Mutating an antibody Fv against phosphatidylethanolamine-binding protein

Target, phosphatidylethanolamine-binding protein: MSSTAFADGASIPRRYTCDGENVSPPLDFDGVPGDAAELVVLVEDPDAPHGTFVHWVVWGIDPHETALGTGELPSGAEQGRNSFGKRGYGGPCPPKGKSHRYVFSVLAADAKPTLPQGASADDVKRALTGHTAAYGTLTGRYGR

Starting Fv, with VH and VL each numbered sequentially: VH: QITLKESGPTLVKPTQTLTLTCTFSGFSLDDGMVYVSWIRQPPGKALEWLASIDSNDVKFYNPSLKSRLTVTKDTSKNQVVLTMTNMDPVDTATYYCARDDDSGFDYWGQGTLVTVSS VL: DIQMTQSPSSLSTSVGDRVTITCRASQDIKNRLAWYQQKPGKAPKLLIYDATSLHSGVASRFSGSGSGTDFTFTISSLQPEDVATYFCQQRFSTHYTFGQGTKLEIK

Computed backbone of the complex, before any changes:
Amino acid sequence: MSSTAFADGASIPRRYTCDGENVSPPLDFDGVPGDAAELVVLVEDPDAPHGTFVHWVVWGIDPHETALGTGELPSGAEQGRNSFGKRGYGGPCPPKGKSHRYVFSVLAADAKPTLPQGASADDVKRALTGHTAAYGTLTGRYGR
Amino acid sequence: QITLKESGPTLVKPTQTLTLTCTFSGFSLDDGMVYVSWIRQPPGKALEWLASIDSNDVKFYNPSLKSRLTVTKDTSKNQVVLTMTNMDPVDTATYYCARDDDSGFDYWGQGTLVTVSS
Amino acid sequence: DIQMTQSPSSLSTSVGDRVTITCRASQDIKNRLAWYQQKPGKAPKLLIYDATSLHSGVASRFSGSGSGTDFTFTISSLQPEDVATYFCQQRFSTHYTFGQGTKLEIK
């Protein structure tokens, strides 16, 4: 997984954070296995209080999708409930004076999970147990 | 300068509801994912985390106590309020509020001793 | 819940000595561990976060090490002002838990 907006380990542009437009960054997928049934995208902050904070949960992405544009969601994809209590993307928003990591993950599932609307990241991970054919990450940082 | 201070009753009777207020300054709950947490410590015993709340009303409760706990905030007054129902003598403790940095509890109030006795 | 077990429960040693306190988690918590100092009648003070990182303004004689389930807190040369109770805290799960504490005294 990569992004045209930032390099792995680099700063996430303000546009994609709570200090800007608060929209999802563009994402590029590469190396998806031919036996993938769908793609799942997660955005997680492992540095947050009270464990890992979930910024974005997406499933049902066509495994032939090579990219997501800024703020775009493919037809047929579903969004889960993030740790803000909302469906969709919530951008990086670390405490002032702190910098956090934001891990973007793409998982290629070999079977389509059955998930309710508003499913959590934990629900999605549980549904993918034993069904993840490939995995990729992109890590960005943001400090306020 | 960041400060927090606990206020409320110091003596309650068994079965009563405890209400404690944390008043803070030097930071705002409007400034991103900042948590204020409640922690208690019975005399001579370990610290026990009770509840946390952030600017977005994201709340966490100690699972063993969650049926008795409610945490709320008043952002305009820089206040967080803890309510704990059905108090018992085993709930006698010093109650602290603290700011939850992503690293830890970096600023604490002085604490208030709450005694539960008939 | 993730149980945090500290060792020893109390310790008496001399000024200038090296002090070592351990903390064991009941499951893997990665590096999400903090150490606190609490003096009598006072609120706890954060010393170490993320197992090894020194909090701002904390003396360099304090240090932490470990990851996973086994963690160590060290005072390289004990000073008189270090008499306190020390607590570890896991910050890995949504439910924070603390160790029972280690009371440190000077002989």

All structures and outcomes here were predicted computationally, and none was checked by experiment.

1. The VL R32F/S93N change was predicted to hurt binding relative to the starting Fv. VL R32 had hydrogen-bonded to the backbone of target A48, while VL S93 only grazed target H50 and G51. The candidate could not be placed reliably. Phenylalanine cannot supply arginine's hydrogen bond, a possible cause of the loss.

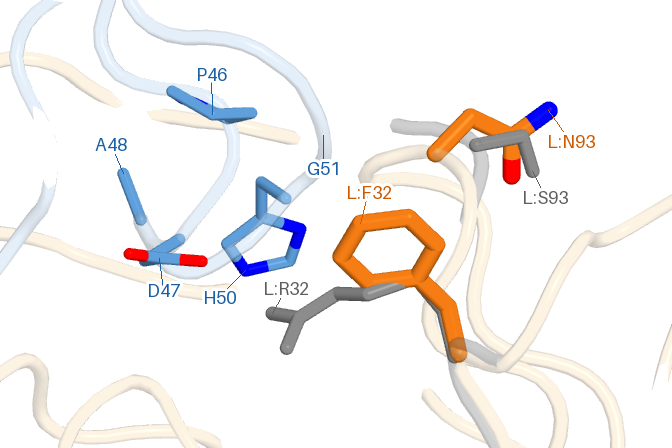
VL R32F/S93N laid onto the earlier pose near target A48, H50 and G51, with old side chains gray, new ones orange and target residues blue. Throughout, dashed lines are the polar contacts of just the one model drawn; a bond that most other predictions lack is treated as absent in the text.

2. For VH F60Y/S103G with VL Y96F, expected binding was far weaker than the current lead's. VH F60 and VL Y96 had both rested against target H50, and VH S103 had brushed target K98. No dependable pose emerged. Removing the VL Y96 hydroxyl probably cost its hydrogen bond to the target H50 backbone, though this mutation was not isolated.

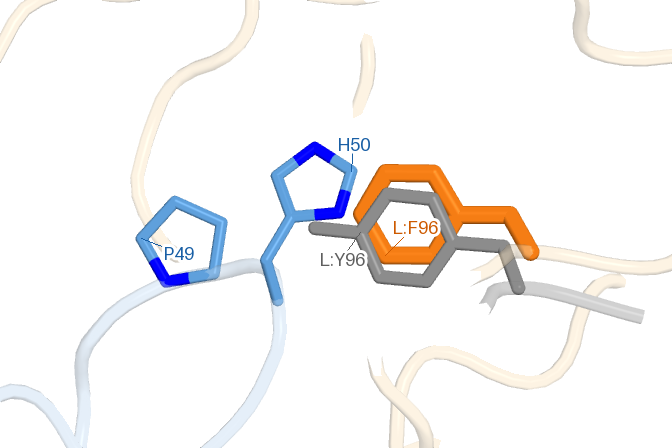
VL Y96F beside target P49 and H50.

3. VH N56F was expected to raise affinity greatly, and the candidate became the current lead. Asparagine had packed against target F84, whereas phenylalanine reached both F84 and C93, suggesting that a large nonpolar ring suited this hydrophobic patch. VH M33 also gained packing with target A48 and P49, and VH D31 traded its backbone hydrogen bond to target R144 for a salt bridge.

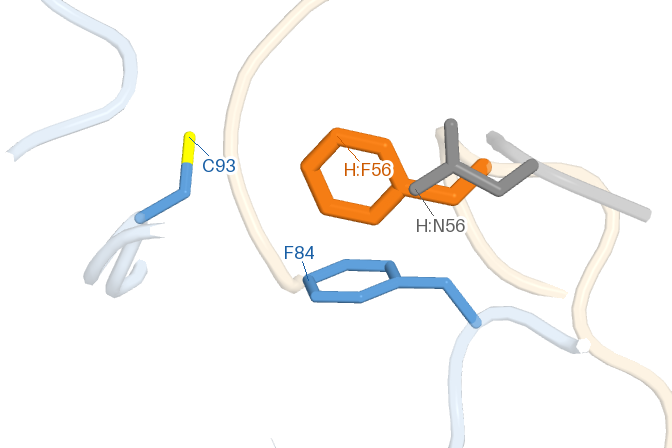
VH N56F beside target F84 and C93.

4. Against the current lead, VH Y35Q/F56V with VL S93H lost heavily on predicted affinity. The mutations removed aromatic rings that had covered target P49 and H50 (VH Y35) and target F84 and C93 (VH F56). VL S93 had been marginal. Lost packing was a plausible cause, but the new pose was too uncertain to tell.

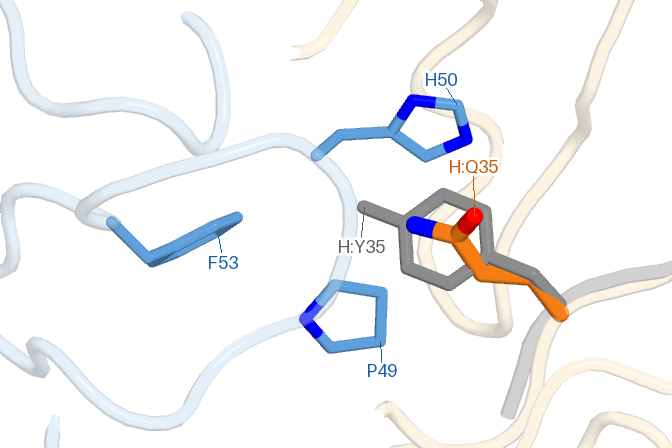
VH Y35Q laid onto the earlier pose near target P49, H50 and F53.

5. In the modelled complex, VH F60Y with VL T94S bound less favorably than the current lead. VH Y60 still lay against target H50, and VL S94 kept the backbone hydrogen bond to it. VH M33 and VH D102 lost their packing with target P49, but contacts at the mutated positions did not explain the decline.

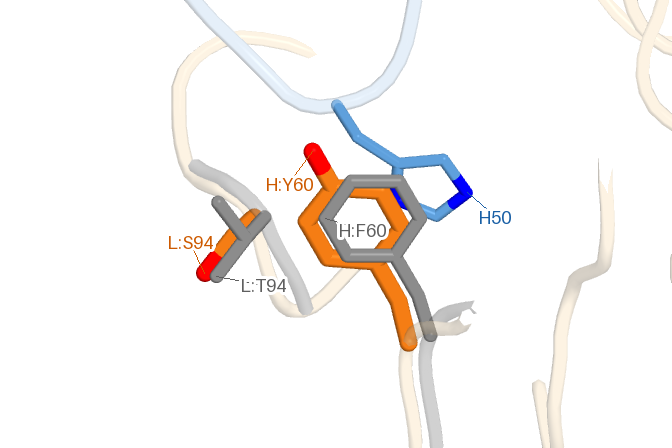
VH F60Y and VL T94S around target H50.

6. VH S37T/F56H with VL Y96L was flagged as sharply down in predicted affinity. VH H56 kept target F84 but lost C93, and VL L96 touched target H50 without tyrosine's hydrogen bond. VH T37 lost serine's faint contact with that histidine, and VH D31 lost its salt bridge to target R144. Any of these could have contributed.

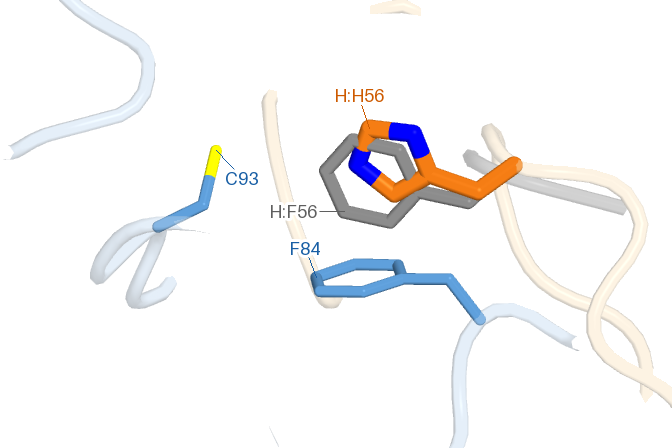
VH F56H beside target F84 and C93.

7. The VH V34L/D100H/D102L change was predicted to hurt binding badly. VH V34 had contacted target P95, and both aspartates had contacted target P49. VH D102 had also formed a salt bridge with target K98 and a hydrogen bond to target H100. Leucine's side chain can make neither, although the lack of a reliable pose left the cause open.

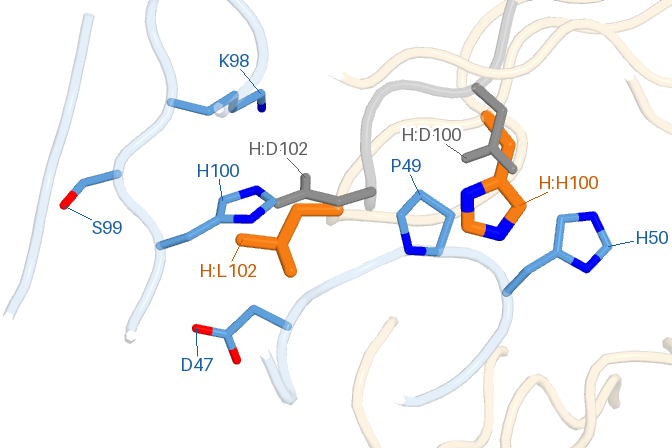
VH D100H/D102L near target P49, H50, K98 and H100.

8. For VH D102F with VL T94Y, expected binding was much weaker than the current lead's. The carboxylate serving target K98 and H100 was again removed, and a bulky ring was added where VL T94 had made a backbone hydrogen bond to target H50. With no trustworthy pose, lost charge pairing and crowding both remained possible.

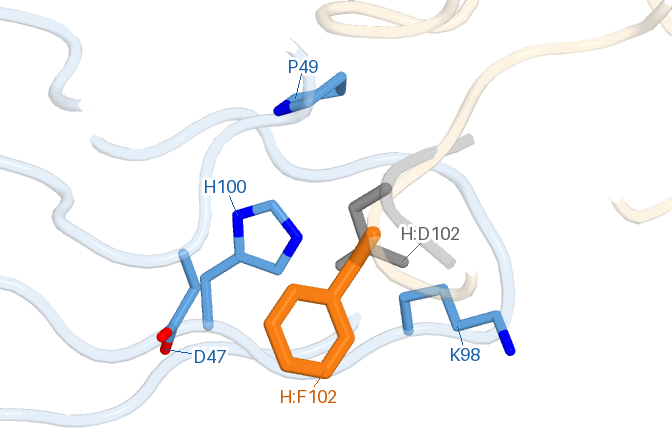
VH D102F near target D47, P49, K98 and H100.

9. VH D54N/F60Y with VL T94S was expected to raise affinity, and all three mutations entered the current lead. VH Y60 and VL S94 kept their contacts with target H50, the serine adding packing. Only VH D54N distinguished this from candidate 5, so it made the difference in this background. Aspartate had made no steady contact and asparagine merely brushed target F53, so the benefit may have come from removing charge near a nonpolar surface. VH M33 exchanged target A48 and P49 for F84, and VH D31 gained a backbone hydrogen bond with target K96 while losing its salt bridge to R144.

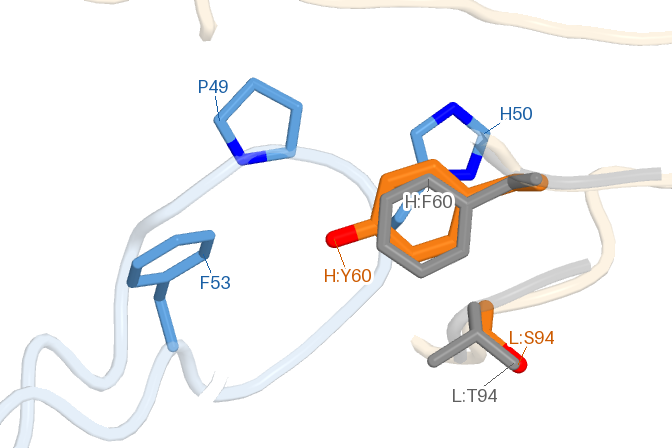
VH F60Y and VL T94S near target P49, H50 and F53.

10. Against the current lead, VL Y96D lost on predicted affinity. Tyrosine had packed against target H50 and hydrogen-bonded to its backbone, while the short aspartate scarcely reached it. Gains elsewhere, including a salt bridge from VH D31 to target R144, apparently did not compensate.

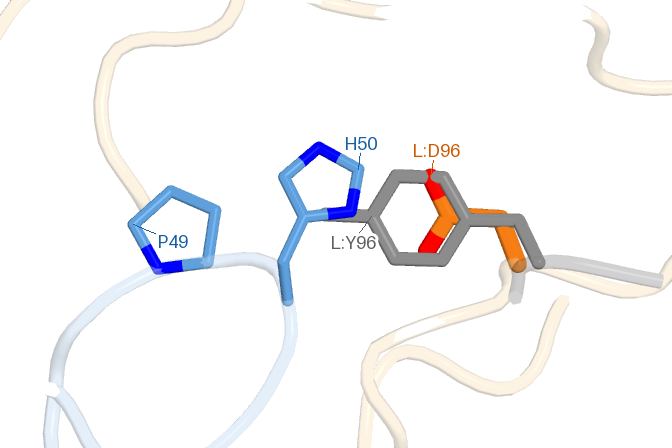
VL Y96D beside target P49 and H50.

11. In the modelled complex, VH Y35F with VL R32P bound less favorably than the current lead. VH F35 preserved the packing with target P49 and H50, and VL P32 lost only arginine's light touch on target D47 and A48. These contacts explained little. Proline may have constrained CDR-L1, or the tyrosine hydroxyl may have mattered.

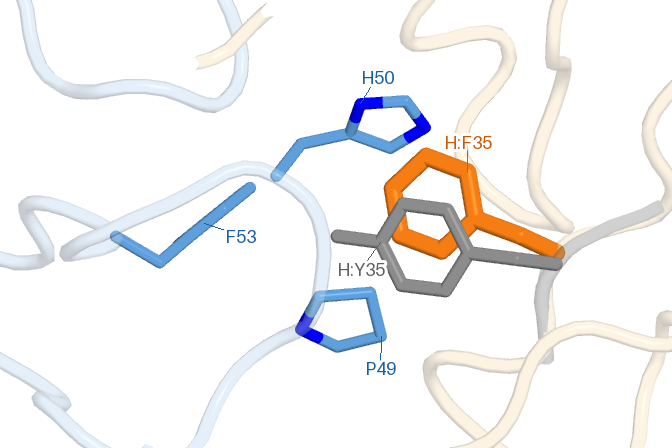
VH Y35F beside target P49, H50 and F53.

12. VL S94D registered as about flat in predicted affinity and was not kept. Serine's packing with target H50 disappeared, but the backbone hydrogen bond survived, suggesting that this bond mattered more than the packing.

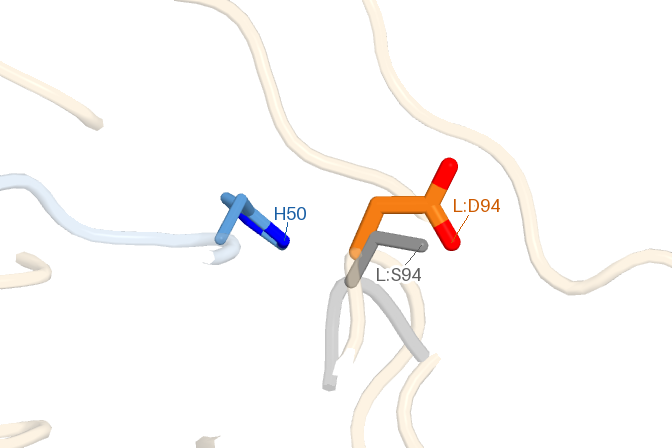
VL S94D beside target H50.

13. The VH G32L change was predicted to hurt binding severely. Glycine had lain lightly against target C93, P94, P95 and R144. Leucine reached target K96, but the flanking backbone hydrogen bonds, VH D31 to target K96 and VH M33 to target C93, were lost, as was VH F56 packing with C93. The added bulk probably displaced CDR-H1 from the target loop.

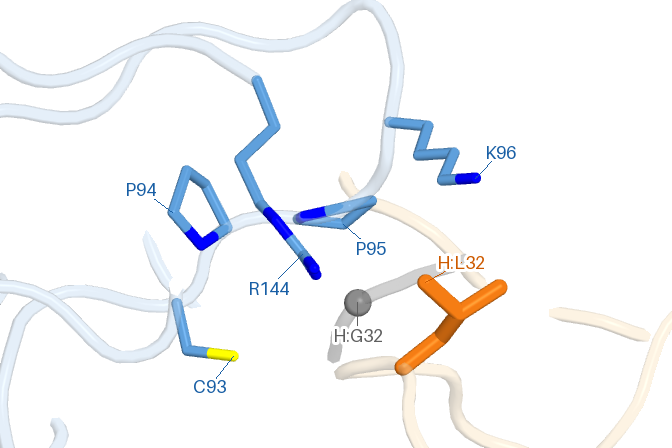
VH G32L among target C93, P94, P95, K96 and R144.

14. For VH D100N/S103G, expected binding was stronger than the current lead's, and both mutations were carried forward. VH D100 had packed against target P49, whereas VH N100 hydrogen-bonded to target H50. VL R32 also gained hydrogen bonds to the backbone of target P46, A48 and P49. Neither residue at VH 103 made steady contact. The neutral amide may have suited the histidine, or glycine may have let CDR-H3 settle differently.

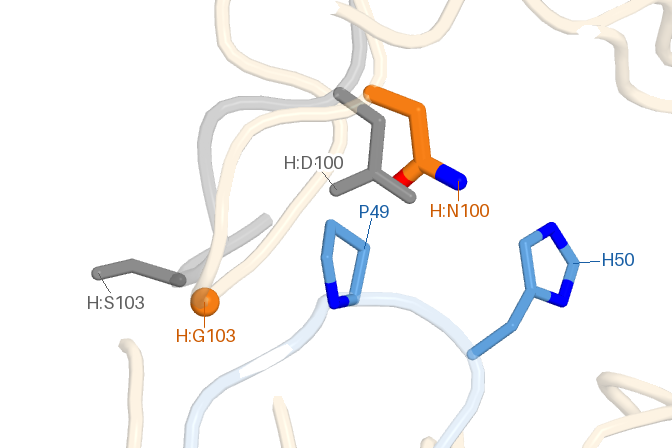
VH D100N/S103G near target P49 and H50.

15. VH S52T/F56D/D102L was expected to lower affinity greatly. VH T52 retained serine's hydrogen bond and packing with target H50. VH D56 put a charge against target F84 and lost C93, while VH L102 gave up target H100 for packing with the acidic target D47. These two polarity mismatches seemed the likelier causes, though neither was isolated.

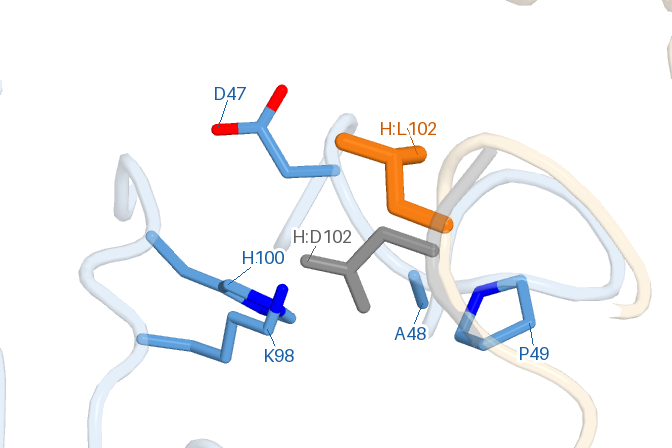
VH D102L near target D47, K98 and H100.

16. Against the current lead, VH G32S lost on predicted affinity. Like glycine, serine only skimmed target C93 to P95, but VH D31 lost its packing and backbone hydrogen bond with target K96. New packing from VH M33 and VH V34 onto that loop's prolines apparently fell short. Together with the leucine result, this suggested little room for any side chain.

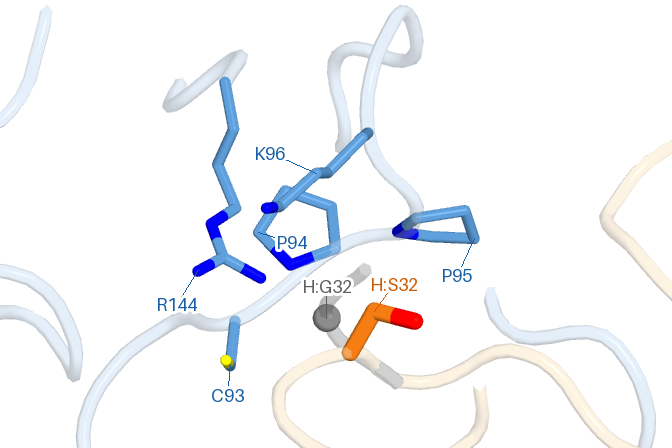
VH G32S among target C93, P94, P95, K96 and R144.

17. In the modelled complex, VH M33E/Y60F with VL S94T bound less favorably than the current lead. Both reversions kept their contacts with target H50. VH E33 retained target F53 and the backbone bond to C93, but lost F84 and sat near target D45. Charge repulsion and reduced hydrophobic contact were plausible causes, and VH D31 also lost its backbone hydrogen bonds.

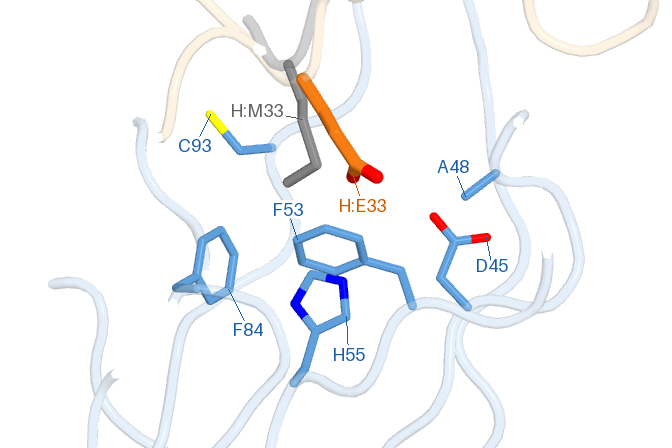
VH M33E near target D45, F53, F84 and C93.

Candidate 14 was the best overall, with far better predicted binding than the start. It carried VH D54N/N56F/F60Y/D100N/S103G and VL T94S, and its interface was modelled with confidence.

Final Fv: VH: QITLKESGPTLVKPTQTLTLTCTFSGFSLDDGMVYVSWIRQPPGKALEWLASINSFDVKYYNPSLKSRLTVTKDTSKNQVVLTMTNMDPVDTATYYCARNDDGGFDYWGQGTLVTVSS VL: DIQMTQSPSSLSTSVGDRVTITCRASQDIKNRLAWYQQKPGKAPKLLIYDATSLHSGVASRFSGSGSGTDFTFTISSLQPEDVATYFCQQRFSSHYTFGQGTKLEIK

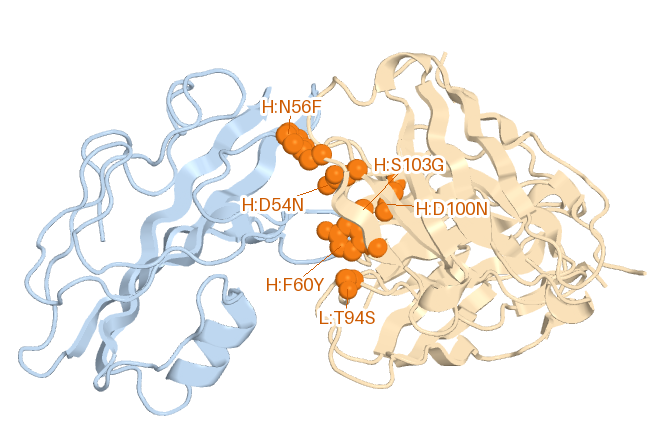
The final complex, with the target pale blue, the binder pale orange and side chains that differ from the start as orange spheres.

The predictions favored surrounding target P49 and H50 with aromatic rings (VH Y35, W49 and Y60, and VL Y96) and hydrogen-bonding partners (VH S52 and N100, and VL R32 and S94). The hydrophobic patch at target F53, F84 and C93 was best served by nonpolar VH M33, F56 and V58, with neutral asparagine at VH 54. Glycine at VH 32 appeared to let its neighbors pair with the backbone of target C93 and K96, while acidic VH D101 and D102 met target K98 and H100, respectively.

The predictions disfavored a side chain at VH 32 and aspartate in place of VL Y96. Less certainly, because those mutations came in combinations, they also disfavored acids at VH 33 or 56, hydrophobic residues at VH 102, and replacing VH Y35 or VL R32.